# An antibody Fv against a Hyphomicrobiales monooxygenase

The target is an antibiotic biosynthesis monooxygenase from Hyphomicrobiales.

Target sequence: MIYVIATVHIHPGKRADFLEAARSVIAHTVKEEGCLSYDLTSSITEPNAFVFVERWASRDALAAHFDTPHLQEWRRVSADYVVDRKVEVIHPEKVEDL

Starting Fv, with heavy and light chains each numbered sequentially: VH: QVQLQQPGAELVKPGASVKLSCKASGYTFTKYSMNWVKQRPGQGLEWIGNVLPKNGEANYNEKFKNKATLTVDTSSSTAYMQLSSLTSDDSAFYYCVRMYIMTFEYWGQGTLVTVSA VL: EIVMTQAAPSVPVTPGESVSISCRSSKSLLPDYDGYYVNWFLQRPGQSPQLLIYRASNRFSGVPDRFSGSGSETAFTLRTSRVEAEDVGVYYCMQSDQVPYTFGSGTKLELK

The predicted pose of the binder on its target:
């Protein structure tokens, strides 16, 4: 099991367009084999900053996600809205419930 | 030992259709997308589209959405591209290409389609 | 769509020379965690293209270490040191950052 944290900054005034496109890719991605969760969050102090918080069963599941037509369409549509992004793949040592 | 086997040539008449095959071996067919590329002399290389064998989901270059139809047969590990309403502009080499993480790793040898007037 | 431009249609070379082939995208590509999605291919006469470099700078398995790739954003370069006779052919860059995937027009490496 792995986490992916994708931090995305959006051009001012493109927030609504970005969120509309994001709903589509989320709806398709949650159906993929090995997708455990796929959530988009927004920063309350940075109105143009968003974070995808993803959990994948394996690195292979994440690799398959990259080659799906819905992700490739997402990359095409969202390219005009995104200023920059930083994507991190996290291999946790341990996940504990509190 | 990934191999993508394509027929060497197809001779077809204008206005007809042709269905090109790409038989995959040496890997799990359903785990990788299959892409198709056109090459004409002097025109370079053009991406036609791709298909995900697991569910048949496809994406097309707008230039080819009314020309090409991409399908798969998972039981035979074979990808297909049907080209319709053939004209002389469709005379070209057509390659199948296996993609992994947005990278065209392995190419078939290509099928030369000749549309004879 | 993103246009990939290879400004030089051909480069004449003498065996043993170093050569660089340039490719420029019409839009700034955004890096992912794995780098920039630019691929370089060699097509030898009578053959299908073969992958040399993936994600702008990584050599594919079996590719000689005289080949290297570099670049960022809009400007990408393939370099081969000490050109050999088997390096003759047409070199293509391709972006796979966004569909439709697009290729450069090719740069032919020719022996003088």
């Amino acid at each position: 099991m792995i986490y992916v944290i994708a931090t995305v900054h959006i051009h001012p005034g493109k927030r609504a367009d970005f969120l509309e496109a994001a709903r589509s890719v989320i709806a398709h991605t949650v159906k993929e084999e090995g997708c455990l969760s796929y959530d988009l969050t927004s920063s309350i102090t940075e109105p143009n900053a968003f974070v995808f918080v993803e959990r994948w069963a394996s690195r292979d599941a994440l690799a398959a996600h990259f080659d799906t037509p819905h992700l490739q369409e997402w990359r095409r549509v969202s390219a005009d809205y995104v200023v920059d992004r930083k994507v991190e793949v996290i291999h946790p040592e341990k996940v504990e419930d509190l | 030992q990934v191999q993508l086997q394509q027929p060497g040539a197809e001779l077809v008449k204008p206005g007809a259709s042709v269905k090109l095959s790409c038989k995959a071996s040496g890997y799990t067919f359903t785990k990788y997308s299959m892409n198709w590329v056109k090459q004409r002399p002097g025109q370079g290389l053009e991406w036609i589209g791709n298909v995900l064998p697991k569910n048949g989901e496809a994406n097309y270059n707008e230039k080819f959405k009314n020309k090409a139809t991409l399908t798969v047969d998972t039981s035979s590990s074979t990808a297909y591209m049907q080209l319709s309403s053939l004209t002389s502009d469709d005379s070209a080499f057509y390659y199948c290409v296996r993609m992994y993480i947005m990278t065209f790793e392995y190419w078939g040898q290509g099928t030369l389609v000749t549309v004879s007037a | 769509e993103i246009v990939m431009t290879q400004a030089a249609p051909s480069v004449p070379v003498t065996p043993g020379e170093s050569v660089s082939i340039s490719c420029r995208s019409s839009k700034s590509l955004l890096p992912d965690y794995d780098g920039y999605y630019v691929n370089w291919f060699l097509q030898r006469p009578g053959q299908s293209p073969q992958l040399l470099i993936y994600r702008a700078s990584n050599r594919f398995s079996g590719v000689p270490d005289r080949f290297s790739g570099s670049g960022s954003e809009t400007a990408f370069t393939l370099r081969t040191s000490r050109v050999e006779a088997e390096d003759v052919g047409v070199y293509y860059c391709m972006q796979s950052d966004q569909v439709p995937y697009t290729f450069g027009s090719g740069t032919k490496l020719e022996l003088k």

All structures and binding effects described here come from computation, not experiment.

## The helical face at target Q72 and R76

The first mutant combines heavy N59→D, heavy Y100→F and light Q98→K. Heavy N59 grazes target P69, Q72 and E73, heavy Y100 rests on target A63, and light Q98 lies against target R76. Together, the substitutions are predicted to diminish binding greatly, and the starting design remains the running best. The complex cannot be modelled reliably. Like charges may repel, heavy D59 with target E73 and light K98 with target R76, but neither effect is isolated.

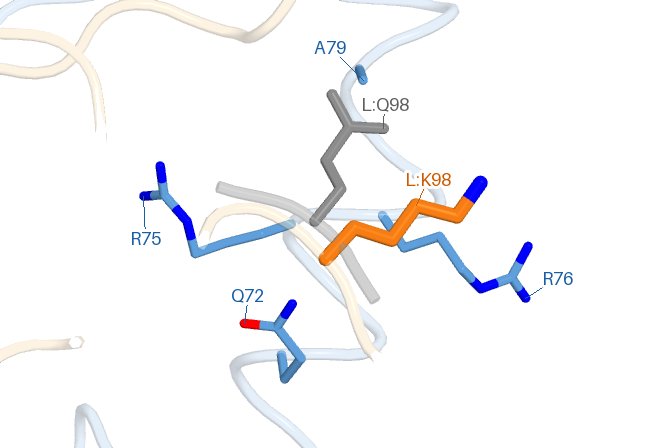
Light Q98→K near target Q72, R75, R76 and A79, with the old side chain gray, the new one orange and the target blue. Throughout, dashed lines are the polar contacts of just the one model drawn; only those that persist from model to model count as bonds in the text.

Next come light Y37→F and V99→I. Light Y37 only brushes target F66 and R75, while light V99 sits against target Q72 and R76. This mutant is expected to be a stronger binder and becomes the running best. Light F37 settles against target F66 and R75, light I99 keeps the valine's partners, and heavy M102 trades target R75 for F66 and Q72. Removing a hydroxyl and adding a methyl group may both improve nonpolar packing.

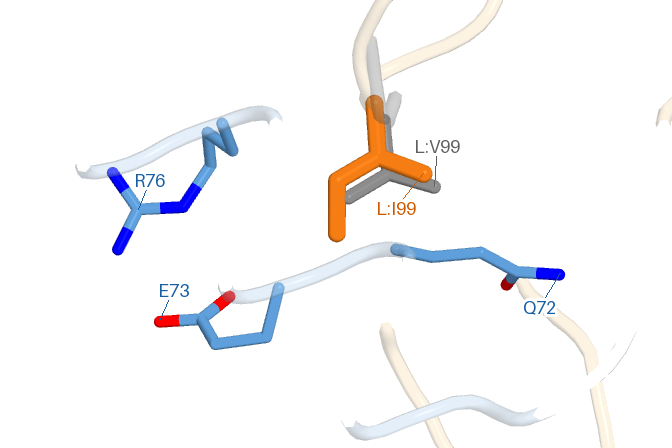
Light V99→I beside target Q72, E73 and R76.

Heavy N50→Y replaces a hydrogen-bond partner of target Q72, and heavy Y100→F alters the ring on target A63. The pair is predicted to diminish binding sharply and is discarded. No dependable pose emerges. Tyrosine may be too bulky for the asparagine's place, though either substitution could be responsible.

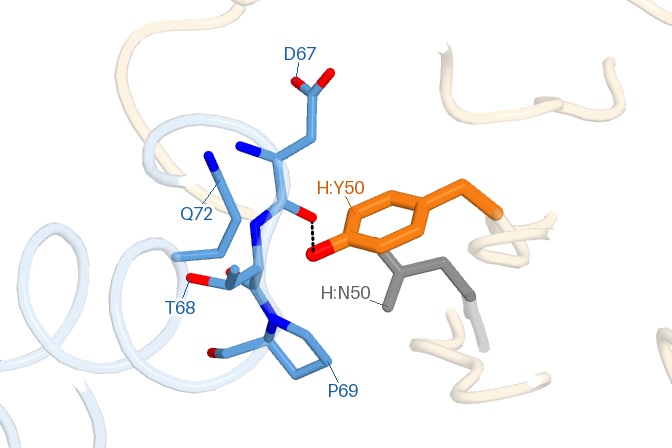
Heavy N50→Y among target D67, T68, P69 and Q72.

## The arginines at target R75 and R85

Light L30→Q changes a CDR-L1 leucine that leans on R85, a strand residue of the target. Predicted binding is essentially unchanged, so the running best stands. The glutamine finds no steady partner, and light Q98 slips off target A79. The leucine's contact apparently contributes little.

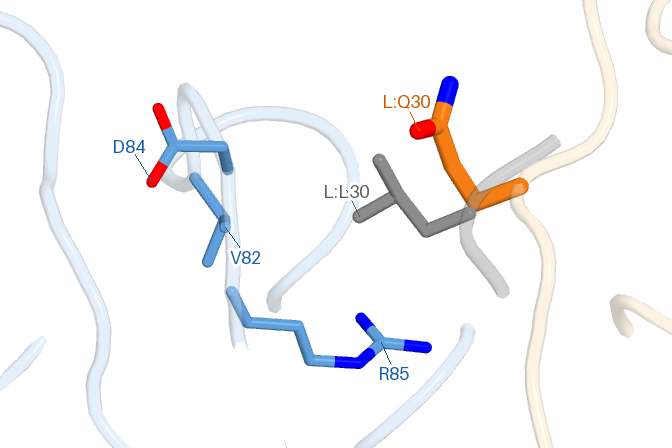
Light L30→Q near target V82, D84 and R85.

The following mutant carries heavy M99→R with light F37→D and D97→W. Heavy M99 skims target D67 and Q72, and light F37 contacts target F66 and R75. Light D97 holds target R75 through a salt bridge and a backbone hydrogen bond. A far weaker binder is expected, and nothing is kept. With the pose uncertain, the cause is too, but tryptophan cannot form that salt bridge, and aspartate is a poor partner for the target's phenylalanine.

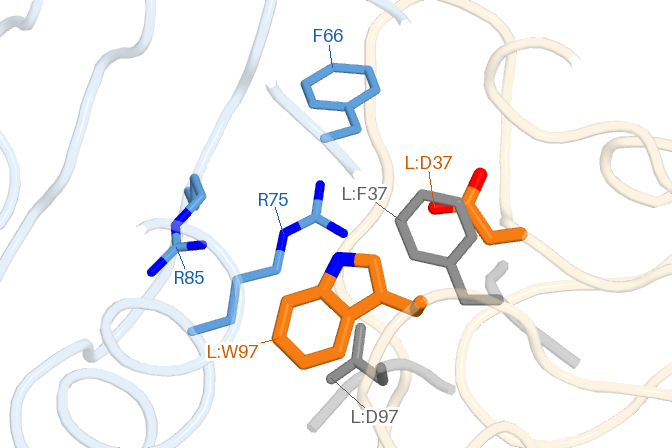
Light D97→W and F37→D near target F66, R75 and R85.

## The surface around target D67

Heavy S33→V, in CDR-H1, replaces a serine in marginal contact with target D67 and Q72. This substitution is predicted to boost binding and joins the running best. Valine fits against target D67 and heavy M102 regains target R75, although heavy N50 loses its hydrogen bond to target Q72 and light F37 leaves target R75. The branched side chain probably fills space that serine leaves open.

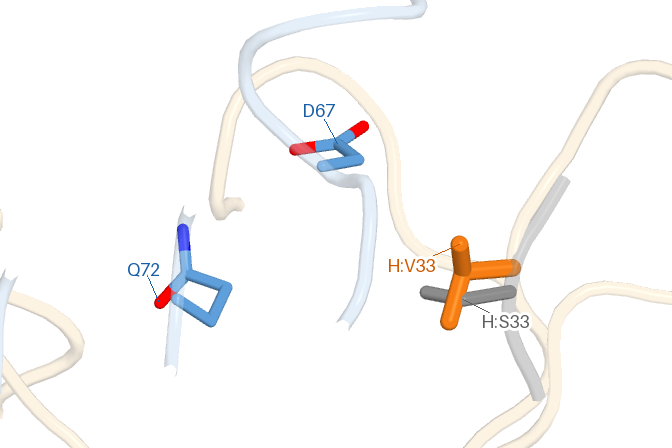
Heavy S33→V beside target D67 and Q72.

Heavy M102→L is then combined with light L30→Q and D34→G. Heavy M102 touches target F66, Q72 and R75, and its backbone hydrogen-bonds to target D67. Light L30 now scarcely reaches target R85, and light D34 has no lasting partner. The mutant is expected to be a stronger binder, so all three substitutions enter the running best.

Heavy L102 keeps the methionine's contacts except target R75, and light Q30 now hydrogen-bonds to target R85. Light G34 stays clear of the target. Leucine may pay less for becoming ordered than methionine, and glycine may let CDR-L1 adjust. Since light L30→Q alone was neutral earlier, any benefit from it probably depends on its surroundings.

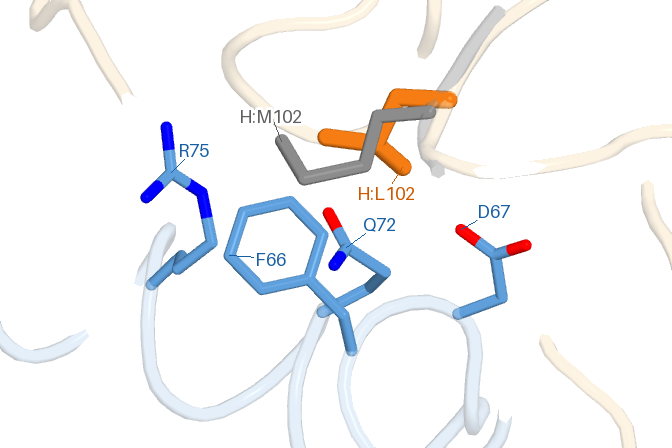
Heavy M102→L among target F66, D67, Q72 and R75.

## Heavy CDR2 and target P69

In the next mutant, heavy N59→L accompanies light F37→Y and Q98→D. Heavy N59 now rests on target P69 and hydrogen-bonds to its backbone, light F37 contacts target F66, and light Q98 contacts target R76. The combination is predicted to diminish binding and is set aside. Heavy L59 touches target P69 and Q72 but lacks the hydrogen bond, while light D98 gains one to the backbone of target R76. Light Y37 still meets target F66. The lost asparagine bond or the restored hydroxyl could account for the decline.

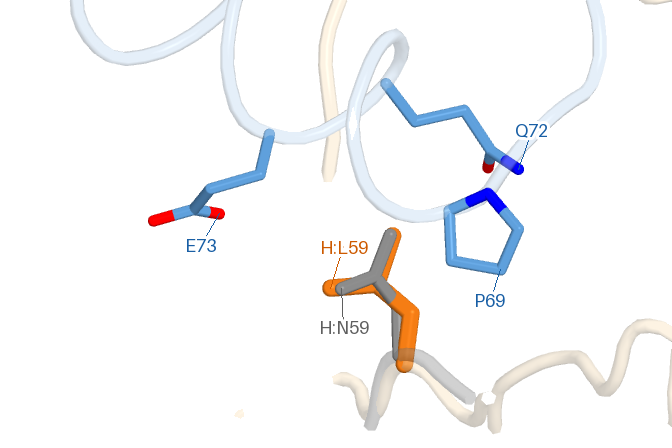
Heavy N59→L near target P69, Q72 and E73.

Heavy K54→N, E57→F and M99→N follow. Heavy K54 forms a salt bridge with E33 in a target loop. Heavy E57 lies against target P69 and H70, hydrogen-bonding to the histidine's side chain and backbone, and heavy M99 touches target D67. This mutant is expected to be a much weaker binder, leaving the running best in place. Heavy N54 loses contact, and heavy F57 preserves the packing without the hydrogen bonds. A new hydrogen bond from heavy N99 to target D67 seems too little to replace these polar anchors.

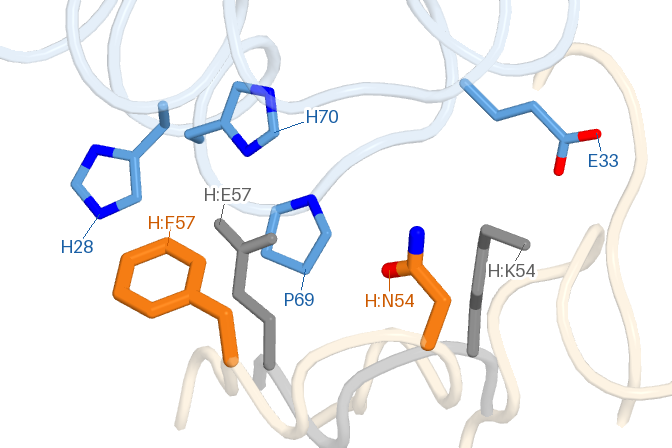
Heavy E57→F and K54→N near target H28, E33, P69 and H70.

## The patch around target F66 and R75

Heavy I101→A is tested with light D97→Q and I99→Y. Heavy I101 covers target A63 and F66, with a backbone hydrogen bond to target D67. Light D97 pairs with target R75, and light I99 contacts target Q72 and R76. These changes are predicted to diminish binding substantially and are dropped. Alanine retains the isoleucine's partners with less surface, but light Q97 loses the salt bridge, light Y99 leaves target R76, and heavy E57 releases target H70. These losses likely outweigh new contacts, such as a hydrogen bond from heavy Y100 to target D60.

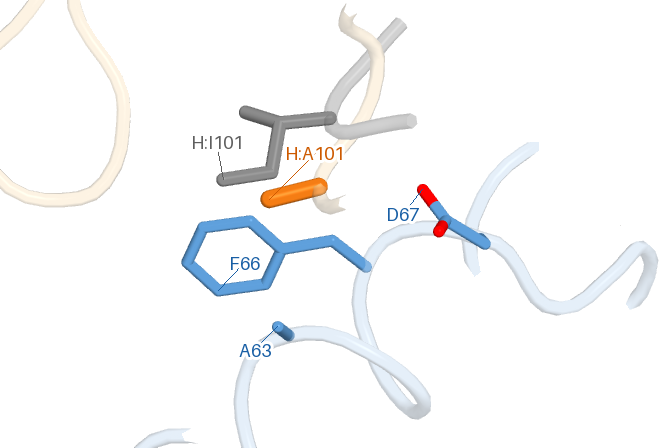
Heavy I101→A beside target A63, F66 and D67.

Light Y33→S removes a ring that lies against target F66. The expected result is a weaker binder, and tyrosine stays. Serine makes no stable contact, and neighbouring light D32 loses both its packing against target F66 and its salt bridges to target R75 and R85. The ring therefore seems to help position CDR-L1.

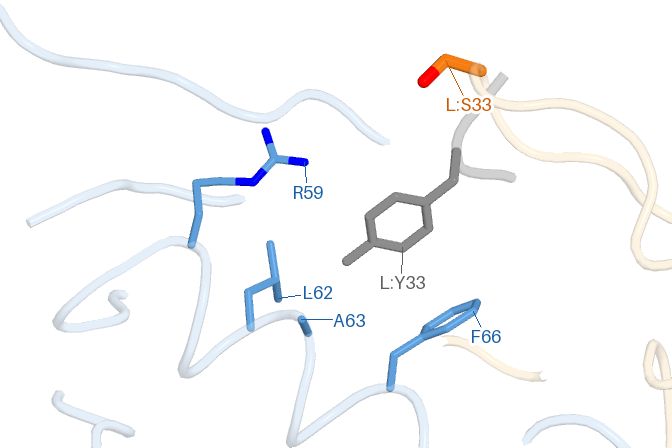
Light Y33→S near target R59, L62, A63 and F66.

Light F37→V, S96→L and Y101→W change the phenylalanine on target F66 and two CDR-L3 residues that graze target Q72. The set is predicted to diminish binding and is not adopted. Light W101 packs against target Q72, but light L96 makes no steady contact and light V37 only brushes target R75. Heavy L102 leaves target F66, and the light D32 salt bridges disappear. Valine may be too small to support this cluster.

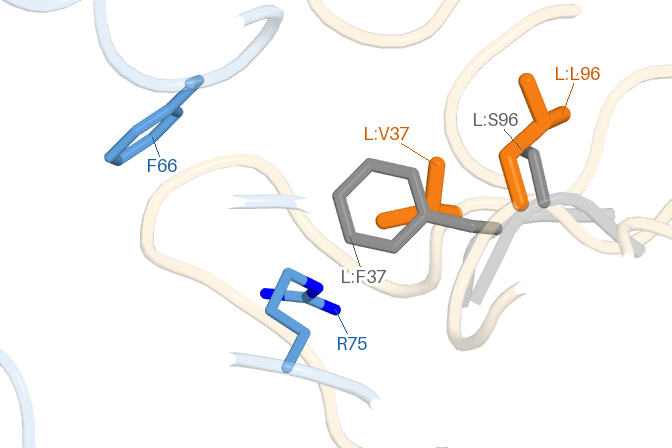
Light F37→V and S96→L near target F66 and R75.

Heavy L52→I alters a contact with target P69, while heavy L102→R replaces the leucine against target F66 and Q72. A far weaker binder is expected, so both leucines remain. Heavy I52 touches target T68 and P69. Heavy R102 keeps the backbone bond to target D67 but abandons target F66 and Q72 and approaches target R75. Light D32 also loses target R85. Repulsion between the arginines is a plausible cause, despite a new salt bridge from heavy K31 to target D60.

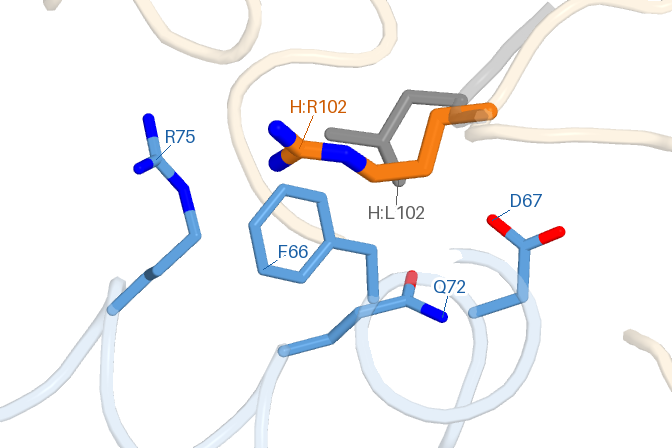
Heavy L102→R among target F66, D67, Q72 and R75.

Heavy V33→P, at the contact with target D67, is paired with light Y33→S, at the contact with target F66. This mutant is predicted to diminish binding, and the running best is retained. Proline still touches target D67, while light S33 and D32 lose their contacts as they do with the serine substitution alone. The missing ring may thus be explanation enough.

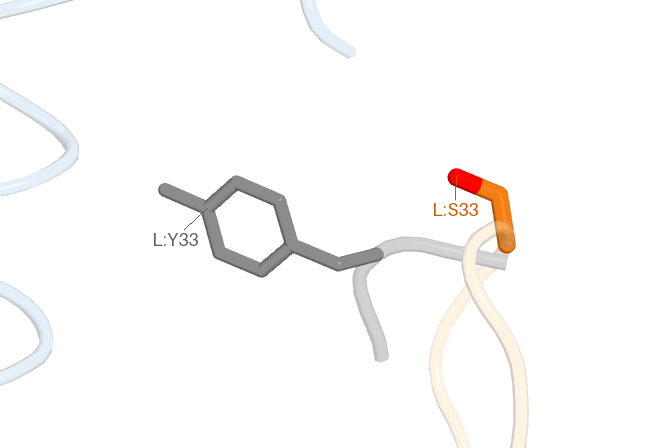
Light Y33→S, with the old binder laid onto the new pose and no target residue close enough to draw.

Heavy Y100→F is combined with light D32→P and I99→N. Heavy Y100 touches target A63, light D32 contacts target F66 and bridges target R75 and R85, and light I99 meets target Q72 and R76. The mutant is expected to be a much weaker binder and is not carried forward. Heavy F100 still touches target A63, but light P32 forms no salt bridges, light N99 loses target Q72, and light Q98 leaves target R76. Losing the aspartate's charge is a likely contributor, though the substitutions cannot be separated.

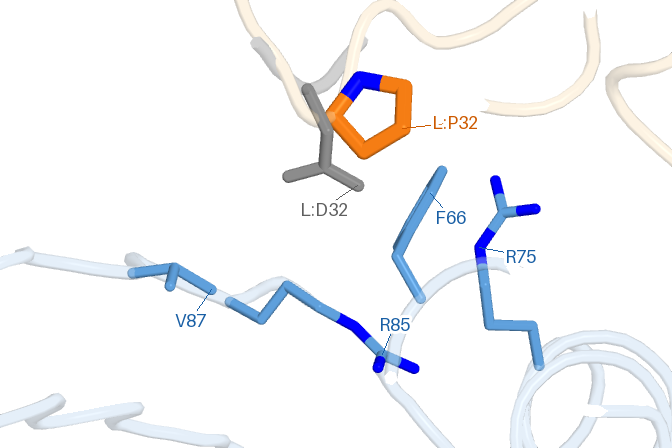
Light D32→P near target F66, R75, R85 and V87.

## What this target wants from a binder

The best design carries heavy S33→V and M102→L with light L30→Q, D34→G, Y37→F and V99→I. Its interface is modelled with confidence, and it is expected to be a far stronger binder than the starting Fv.

Final sequence: VH: QVQLQQPGAELVKPGASVKLSCKASGYTFTKYVMNWVKQRPGQGLEWIGNVLPKNGEANYNEKFKNKATLTVDTSSSTAYMQLSSLTSDDSAFYYCVRMYILTFEYWGQGTLVTVSA VL: EIVMTQAAPSVPVTPGESVSISCRSSKSLQPDYGGYFVNWFLQRPGQSPQLLIYRASNRFSGVPDRFSGSGSETAFTLRTSRVEAEDVGVYYCMQSDQIPYTFGSGTKLELK

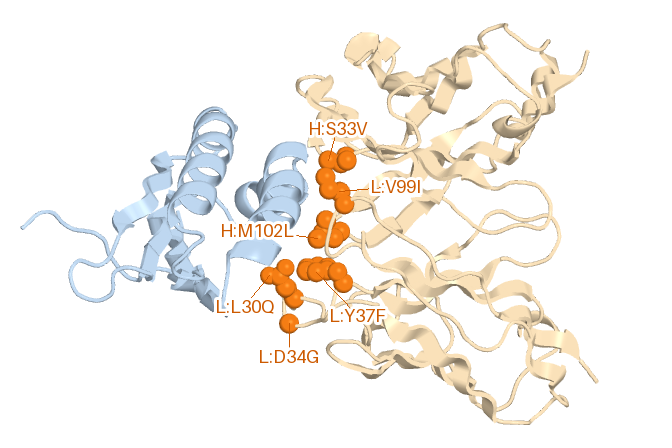
The final complex, with the target pale blue, the binder pale orange and side chains that differ from the start as orange spheres.

The predictions favor nonpolar cover over target F66, with rings at light 33 and 37 and aliphatic side chains at heavy 101 and 102, whose backbones hydrogen-bond to target D67. Branched residues suit heavy 33, against target D67, and light 99, against target Q72 and R76.

Around this core, they favor complementary polar groups: light D32 and D97 for target R75, light D32 and Q30 for target R85, heavy K54 for target E33, heavy E57 for target H70, and heavy N59 for the backbone of target P69.

The clearest preferences, each tested alone, are valine over serine at heavy 33 and tyrosine over serine at light 33. Combined mutants argue against removing the charged anchors, shrinking light F37 or placing positive charge beside target R75. Heavy Y100→F appears only in mutants predicted to bind much more weakly, but never alone, so its own effect remains unknown.